Designing a minibinder against a putative cysteine synthase

This site on the putative cysteine synthase of Sinorhizobium fredii posed a problem of mixed chemistry. A binder had to cover a hydrophobic patch while also accommodating a polar glutamine, an acidic flank and glycine-containing loops that offered mostly backbone.

Target sequence: MLHTTVTQLIGQTPVMSIDVPGRNATLVLKIEKNNPGGSMKDRMARSMVIAALQDGRLPPGGTIVESSSGNTGTGLALAALEFGLRFIAVVDHHAAPDKIRMMRALGAEIRYVEGDFREDEVAVVERQRLAAQLGAQLPGALFMNQSDNPANPEGYTGLVDELVAQLPDGIDAFVGCVGTGGSMTGISQRLKRNNPAVRTIAVEPAGSIVFGKPGHPYYQSGTGTPAGDEVGKVLDYGCIDEGVQVTDTQAFETARYIARRKGLLVGGSTGGAIYKALEFIGAGKLTGTVVTTVADGGEKYLGTIFDEEWMAKRRLLDPAIAAQLDGWLFGKARAA

Starting minibinder, 116 residues: SPEELFRQAYKYLLMGRFEEALKRLEEVVKENPDHPRALYNIALVHFWQGNTEKSIETFERAIEVDPSNVVYWAWLAFLLYRTGRPEEARKVLEEGLQRFPESERLKELLERLKKE

Co-folded model of the target and the binder:
Amino acid sequence: MLHTTVTQLIGQTPVMSIDVPGRNATLVLKIEKNNPGGSMKDRMARSMVIAALQDGRLPPGGTIVESSSGNTGTGLALAALEFGLRFIAVVDHHAAPDKIRMMRALGAEIRYVEGDFREDEVAVVERQRLAAQLGAQLPGALFMNQSDNPANPEGYTGLVDELVAQLPDGIDAFVGCVGTGGSMTGISQRLKRNNPAVRTIAVEPAGSIVFGKPGHPYYQSGTGTPAGDEVGKVLDYGCIDEGVQVTDTQAFETARYIARRKGLLVGGSTGGAIYKALEFIGAGKLTGTVVTTVADGGEKYLGTIFDEEWMAKRRLLDPAIAAQLDGWLFGKARAA
Amino acid sequence: SPEELFRQAYKYLLMGRFEEALKRLEEVVKENPDHPRALYNIALVHFWQGNTEKSIETFERAIEVDPSNVVYWAWLAFLLYRTGRPEEARKVLEEGLQRFPESERLKELLERLKKE
Repeated sequence: MLHTTVTQLIGQTPVMSIDVPGRNATLVLKIEKNNPGGSMKDRMARSMVIAALQDGRLPPGGTIVESSSGNTGTGLALAALEFGLRFIAVVDHHAAPDKIRMMRALGAEIRYVEGDFREDEVAVVERQRLAAQLGAQLPGALFMNQSDNPANPEGYTGLVDELVAQLPDGIDAFVGCVGTGGSMTGISQRLKRNNPAVRTIAVEPAGSIVFGKPGHPYYQSGTGTPAGDEVGKVLDYGCIDEGVQVTDTQAFETARYIARRKGLLVGGSTGGAIYKALEFIGAGKLTGTVVTTVADGGEKYLGTIFDEEWMAKRRLLDPAIAAQLDGWLFGKARAA
Repeated sequence: SPEELFRQAYKYLLMGRFEEALKRLEEVVKENPDHPRALYNIALVHFWQGNTEKSIETFERAIEVDPSNVVYWAWLAFLLYRTGRPEEARKVLEEGLQRFPESERLKELLERLKKE
């Protein structure tokens, strides 16, 4: 198909399989890093903007506002360009400079929150407060409010329709990351509508509070709910069969492993989802076709996850993870 | 039913599947030619697909059906301006402001036109 706009390139992403010998399972990766903004958030960003234009909350030539320095911000910048809107991204001074540069290159206006913030928590509340304030006070502006916007999970129903067409023999389980809950909810609800028996497993960072565990700092970006923040209102716990935690070490070592063994650069949250999917397969808890998403690419993490010094300084290296993954994926002890 | 068709169209819009959405919306209008929300969404889809003349015609129809919705006036003026028809945009804004004299959005659009 010959497309004429960048947002028409959102979706229709490929799938890639990894057979897991001796476990009666295949791990299927939905390659969402192939979206034009580099992540699955392109889908929900388009959905939220279309919904707001369609129902009249957002006027023509208006302004969208959101608290994000990451994948949601990039997706909204793309949508704003296509639909003739301004985009104000509300960030704090801990935002990665390259992520800010990307949003500026796509025409986003950057607004910084003021104040002394601990690196890991308090700024999230102030960013959301400022975003809501700007949406309410600026003429023709609207805070997208991804954590409480039903168009967020609705933006992922097309992902499931693609999966169903790509995997005609069926899907037995979905293992997905949970941040706002948009993708986990949207994908899980649609999968269960198609097949109520599908297993849905939500993965959060250790230190995230989504499933009621004590909060502590973590390095995984774009996933989880840190202490001091609220779990996204779009999250439907009823469509999730199990919530599990993954450590930064497990997630990041898995991302590094997949790059070395499969040539696929994945982000940290993807490493976490793959780790847990393989753990469940290795324990015999999941069989058949197990789907997860490659939510974004490892190219964004070359200075962190894929930097040995960065990992070592944070005590995130653990060579036992690669051996564990070998045991699950390739049958490390098959000759014994 | 027209309500089910509209709900299906809305889901397709959120997925960016504009042709499937348009098909359902056109069925709604076939059964109820004066359905203002369906006309509005048809006009938006035409705009998003680059069918500008059709979009403008459909917004004009939406205004005929429901002249009380300032959003339709704002969109029509915006489309006319954006496609190089500023005098027509100005006329729409001036007529809209007679109906909605307190609309900040119509005032803002008119002010932007005057700076051009």

All structures and outcomes here were computed, with each verdict resting on a score for the predicted interface and none on an experiment.

At the start, binder L14, F18 and W48 gathered around target I50, with W48 also reaching target L53 and F83. Binder Y10, Y40, N41 and L44 surrounded target Q54, and binder A74, W75 and F78 covered target P60. Binder K11 and R17 formed salt bridges with target E154 and D161, respectively. Every edit was to the binder, and each trial was built on and compared with the best design so far.

Trial 1. V71→L with W75→Y, both in helix 5, scored about level with the starting design. The longer L71 reached target G56, where valine had made no lasting contact. Y75 stayed against target P60 but gave up tryptophan's contact with target L53, and binder N41 lost its hydrogen bond to target Q54. A gain and a loss may have cancelled. Neither edit was kept.

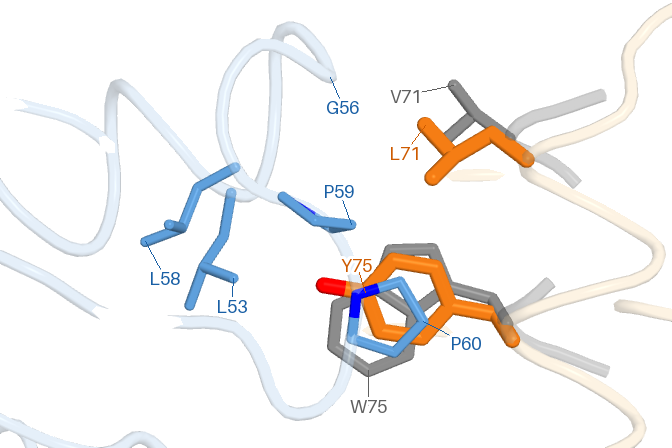
W75→Y and V71→L, with old side chains in gray, new ones in orange, and target residues including L53, G56 and P60 in blue. The close-ups each come from a single predicted structure, whose polar contacts are dashed; a bond that most other predictions lack is treated as absent in the text.

Trial 2. W75→F alone was far inferior by the score and was dropped. Phenylalanine still lay against target L53 and P60, so the local contacts did not explain the fall. Elsewhere, helix 1 lost contacts with target S47 and G158, binder N41 again lost its hydrogen bond, and binder R112 came near the like-charged target R86. The smaller ring, lacking the polar group of tryptophan or tyrosine, may have changed how the whole binder sat.

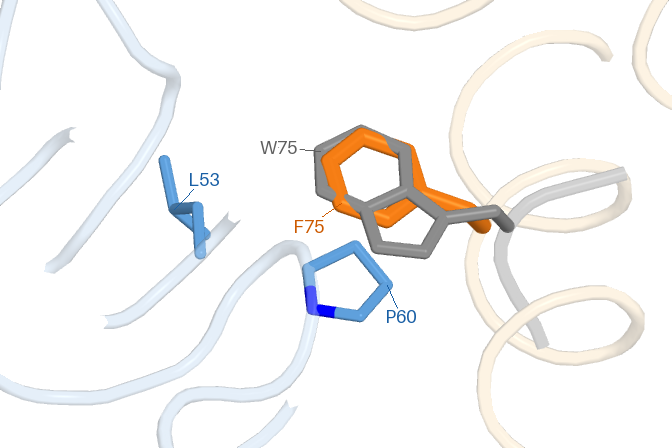
W75→F beside target L53 and P60.

Trial 3. V71→F proved slightly superior by the score and was carried forward. The ring rested on target G56 and P59, which valine had not held, and binder F78 picked up target G84, although binder Y40 drew away from target Q54. Glycine and proline offer surfaces that an aromatic ring can lie against, a plausible source of the small gain.

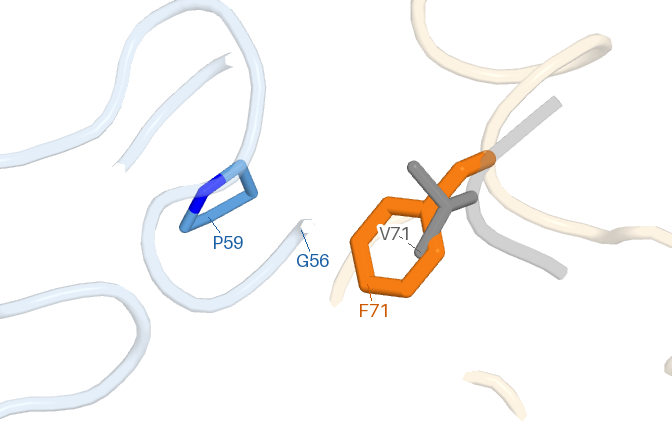
V71→F with target G56 and P59.

Trial 4. F47→Y and F71→L together left the score essentially unchanged. In helix 3, F47 had only grazed target F83, and tyrosine found no regular partner. Leucine at 71 merely brushed target G56, P59 and P60. Binder L14 and Y40 gained contacts with target I50 and Q54, respectively, perhaps offsetting the looser fit at the loop. The design from trial 3 remained in place.

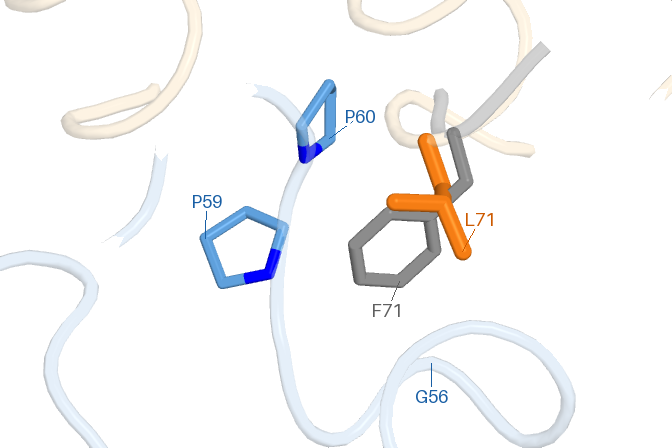
F71→L near target G56, P59 and P60.

Trial 5. Pairing Y10→W with F71→L gave a design inferior by the score, and both edits were discarded. Tryptophan in helix 1 leaned on target Q54 just as tyrosine had, while L71 kept target G56 but lost P59. Binder L14 also parted from target S47. Since F71→L had been tolerated in trial 4, the added bulk at position 10 was the likelier cause, though it was not tested alone.

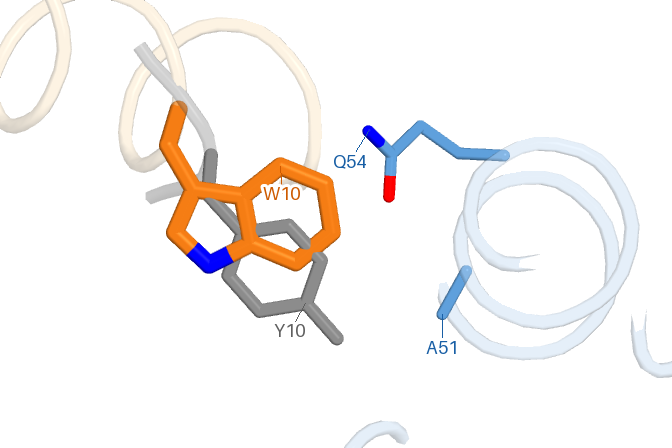
Y10→W alongside target A51 and Q54.

Trial 6. F71→R was superior by the score and became part of the best design so far. Arginine stayed against target G56 and traded the ring's contact with target P59 for a hydrogen bond to the backbone of target D55. Backbone carbonyls are often exposed where a helix ends, as the target's did here, so a long, positively charged donor probably suited this spot better than a nonpolar ring.

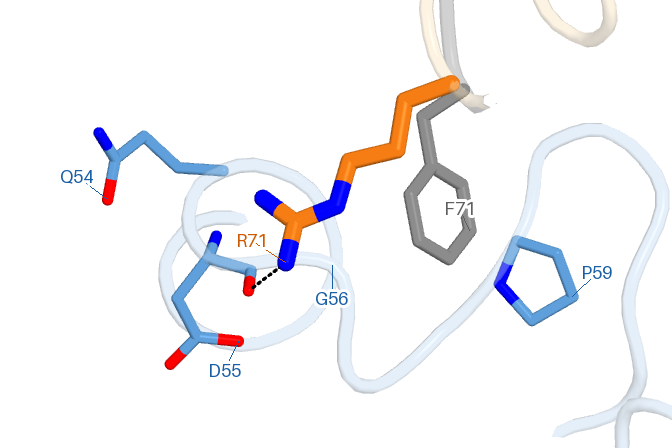
F71→R among target Q54, D55, G56 and P59.

Trial 7. R61→E, R71→L and R90→E were jointly inferior by the score and were not kept. Positions 61 and 90, in helices 4 and 6, had no stable contact with the target before or after. Leucine could not make arginine's hydrogen bond to target D55, and binder R105 lost its bonds to the backbone of target P60 and G61. These losses offered a likely explanation, although the two charge reversals could also have mattered.

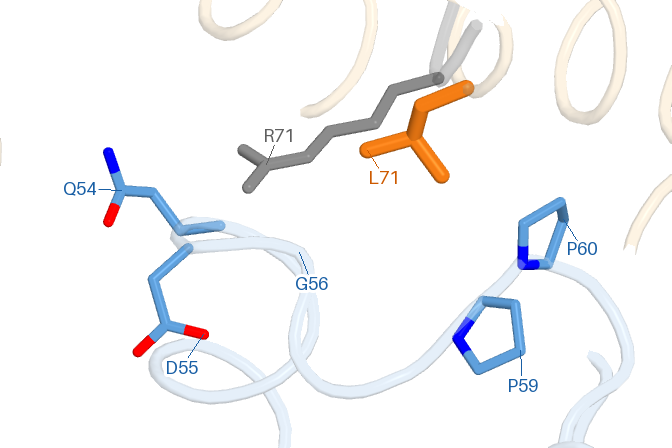
R71→L with target D55, G56, P59 and P60.

Trial 8. With F6→W and R71→L, the design came out inferior by the score and was set aside. Position 6 in helix 1 had lacked a steady partner, and even tryptophan only skimmed target Q54. L71 settled against target G56 and P59, but the hydrogen bond to target D55 disappeared, as did those from binder N41 to target Q54 and from binder R105 to target G61. Added nonpolar contact apparently did not make up for them.

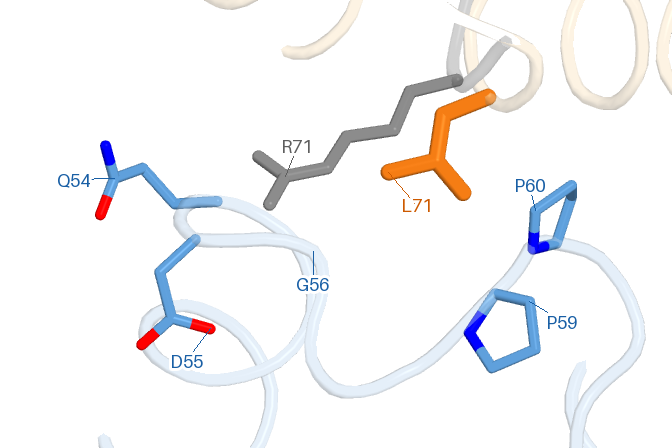
R71→L next to target Q54, D55, G56 and P59.

Trial 9. M15→L plus R71→L was inferior by the score, so neither edit went forward. At the end of helix 1, L15 preserved the backbone hydrogen bond to target R46 and the contact with target G158, while exchanging target T157 for G155. L71 touched target G56 without bonding to D55. Because the two preceding trials shared R71→L and also fell short, leucine at 15 could not be singled out.

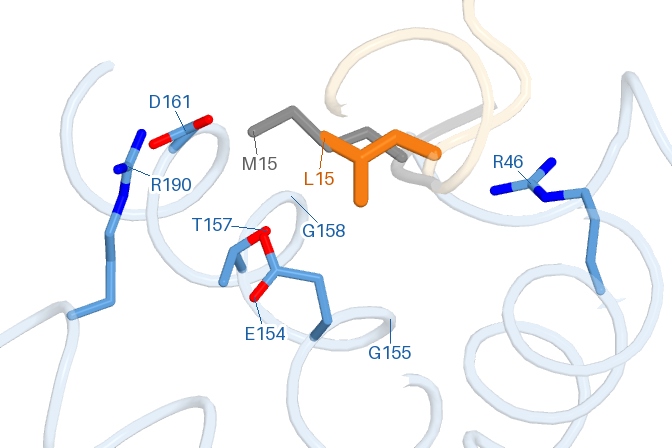
M15→L amid target R46, G155, T157 and G158.

Trial 10. On its own, M15→A was slightly superior by the score, and it was adopted. Methionine had lain against target T157 and G158 and made a backbone hydrogen bond to target R46, whereas alanine met them only lightly. Its neighbours gained, however: binder Y10 reached target A51, binder L13 reached target Q54, and binder L14 reached target A151. Removing bulk may have let helix 1 settle more closely on the target.

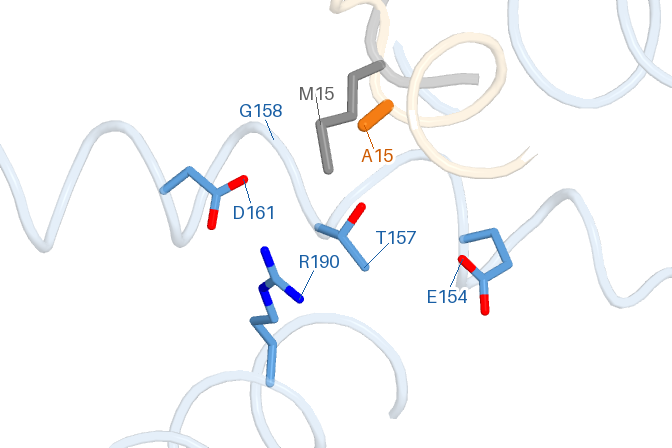
M15→A facing target E154, T157 and G158.

Trial 11. The combination of R7→E, A15→M and R71→L was inferior by the score and was rejected. Position 7 in helix 1 made no sustained contact with either charge. Methionine recovered its old partners, but binder L13 and L14 lost their new ones, and L71 lacked the bond to target D55. Replacing two favored residues could have accounted for the decline without any effect from E7.

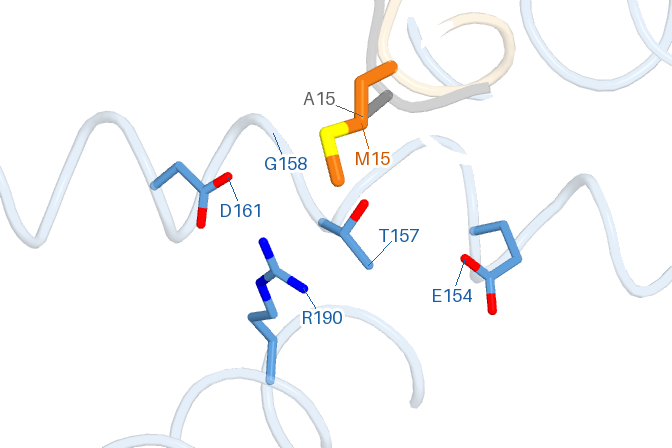
A15→M near target T157, G158 and D161.

Trial 12. A15→M, V28→A and R71→L also yielded a design inferior by the score, and none was retained. Neither side chain at position 28, in helix 2, engaged the target. M15 made only its backbone bond to target R46, L71 made glancing contact with target G56 and P60, and binder L13 and L44 lost target Q54. The edits at 15 and 71 were again plausible causes, leaving the effect of A28 unresolved.

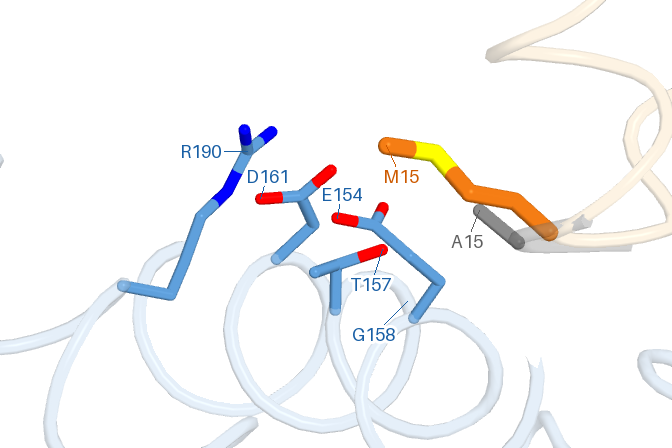
A15→M with target E154, T157, G158 and R190.

Trial 13. By the score, L14→I with A15→M and R71→L was inferior, and the best design so far stood. L14 had spanned two target helices, touching S47, A51, A151 and E154. Isoleucine held only target S47 and E154, perhaps because branching close to the backbone altered its reach. M15 regained its earlier contacts, and L71 sat loosely on the target loop. Target A151 had also been lost in trials 11 and 12, so isoleucine's own cost was uncertain.

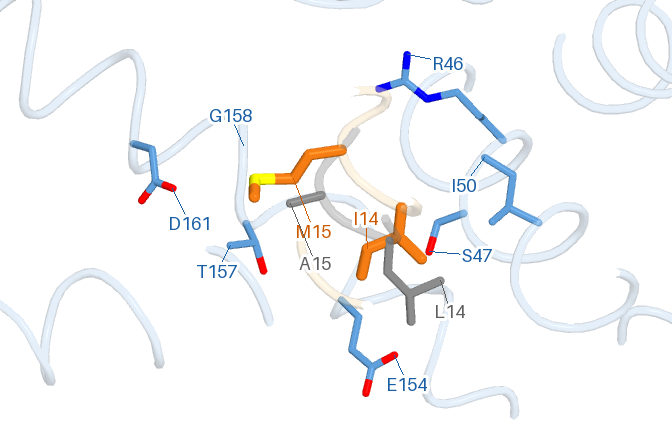
L14→I and A15→M beside target R46, S47, I50 and E154.

Trial 14. A15→M, Y40→W and R71→L together roughly tied with the best design so far and were not adopted. In helix 3, Y40 had been only marginally in touch with target L53 and Q54, whereas tryptophan lay against Q54 and hydrogen-bonded to its backbone. M15 returned to its old partners, and L71 just grazed target G56. That pair had accompanied a decline in the three preceding trials, so W40 may have compensated, but no variant isolated it.

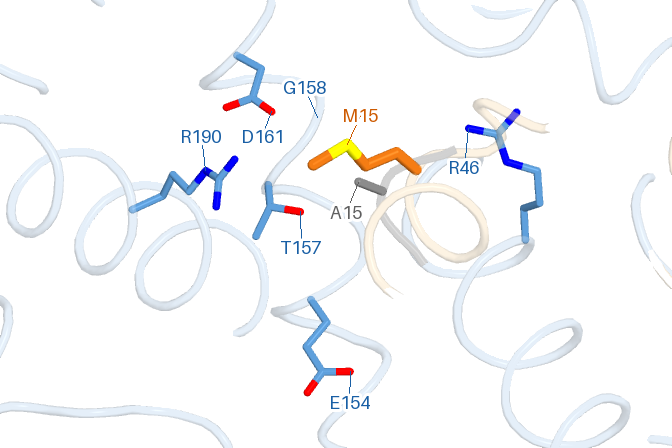
A15→M alongside target R46, T157 and G158.

Trial 15. W48→F, F78→W and L109→Y made a design superior by the score, and all three were carried forward. In helix 3, F48 still covered target I50, L53 and F83, though without tryptophan's hydrogen bond to target Q54. In helix 5, W78 laid a larger ring on the same target residues, P60, G61 and G84. In helix 7, Y109 turned leucine's faint contact with target P60 into a hydrogen bond to its backbone. Binder L13 and L14 gained target I50, while binder R71 lost its bond to target D55. A closer hydrophobic fit and the new polar anchor may both have helped, but the credit belonged to the set.

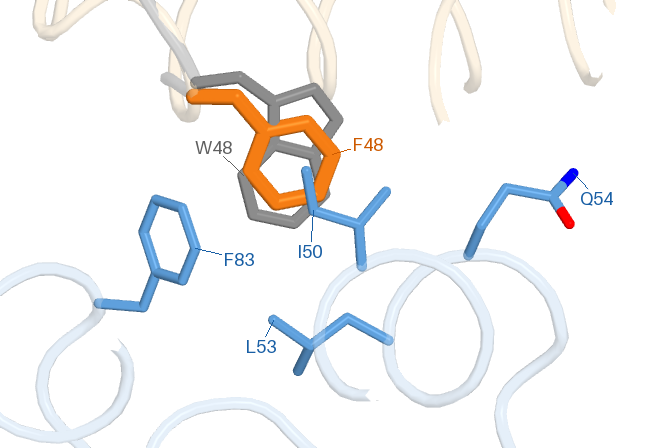
W48→F with target I50, L53, Q54 and F83.

Trial 16. K11→R and R17→N made no appreciable difference to the score and were not kept. Arginine in helix 1 reduced lysine's salt bridge with target E154 to a passing contact. Asparagine in the following loop gave up the bridge to target D161, but also removed a positive charge from near target R190. Binder R71 regained its bond to target D55. Either these changes balanced, or the two salt bridges contributed little.

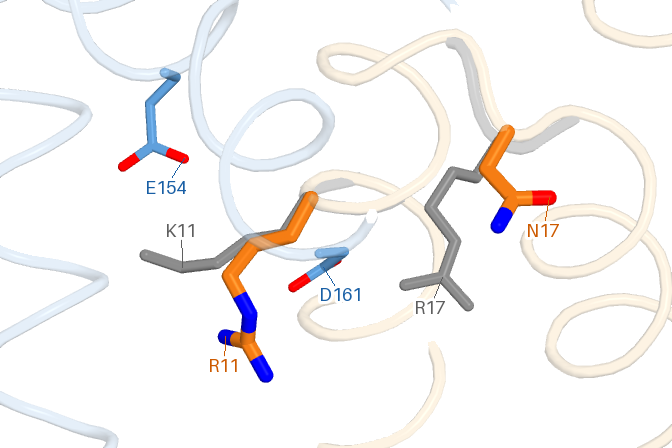
K11→R and R17→N near target E154 and D161.

The best design overall came from trial 15 and differed from the start by M15→A, W48→F, V71→R, F78→W and L109→Y. It was far superior to the starting design by the score, and its interface was predicted with confidence.

Final sequence: SPEELFRQAYKYLLAGRFEEALKRLEEVVKENPDHPRALYNIALVHFFQGNTEKSIETFERAIEVDPSNVRYWAWLAWLLYRTGRPEEARKVLEEGLQRFPESERLKEYLERLKKE

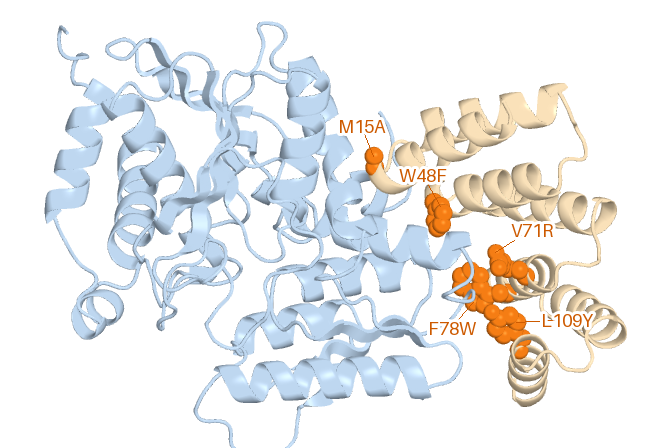
The whole final complex, with the target in pale blue, the binder in pale orange and the side chains that differ from the start as orange spheres.

For this target, the predictions favored a hydrophobic centre, with binder L13, L14, F18 and F48 around target I50 and binder F47 and F48 on target F83. They slightly preferred a small alanine to methionine at binder position 15. Around target Q54, binder Y10 and L44 supplied cover while Y40 and N41 supplied hydrogen bonds, and tryptophan at 40 remained worth testing alone.

Along the target loops, the predictions favored large aromatic rings and hydrogen-bond donors: binder W75 and W78 over target P60, and binder Y109 reaching its backbone, although F48, W78 and Y109 were supported only as a group. Arginine was the preferred residue at binder position 71, even though its bond to target D55 came and went.

The clearest thing to avoid was phenylalanine at binder position 75. Designs that replaced R71 with leucine usually fared worse, and tryptophan at 10 and isoleucine at 14 were suspect, all on evidence from combined edits. Designs that altered the binder's charges at the acidic flank or away from the interface brought no predicted gain.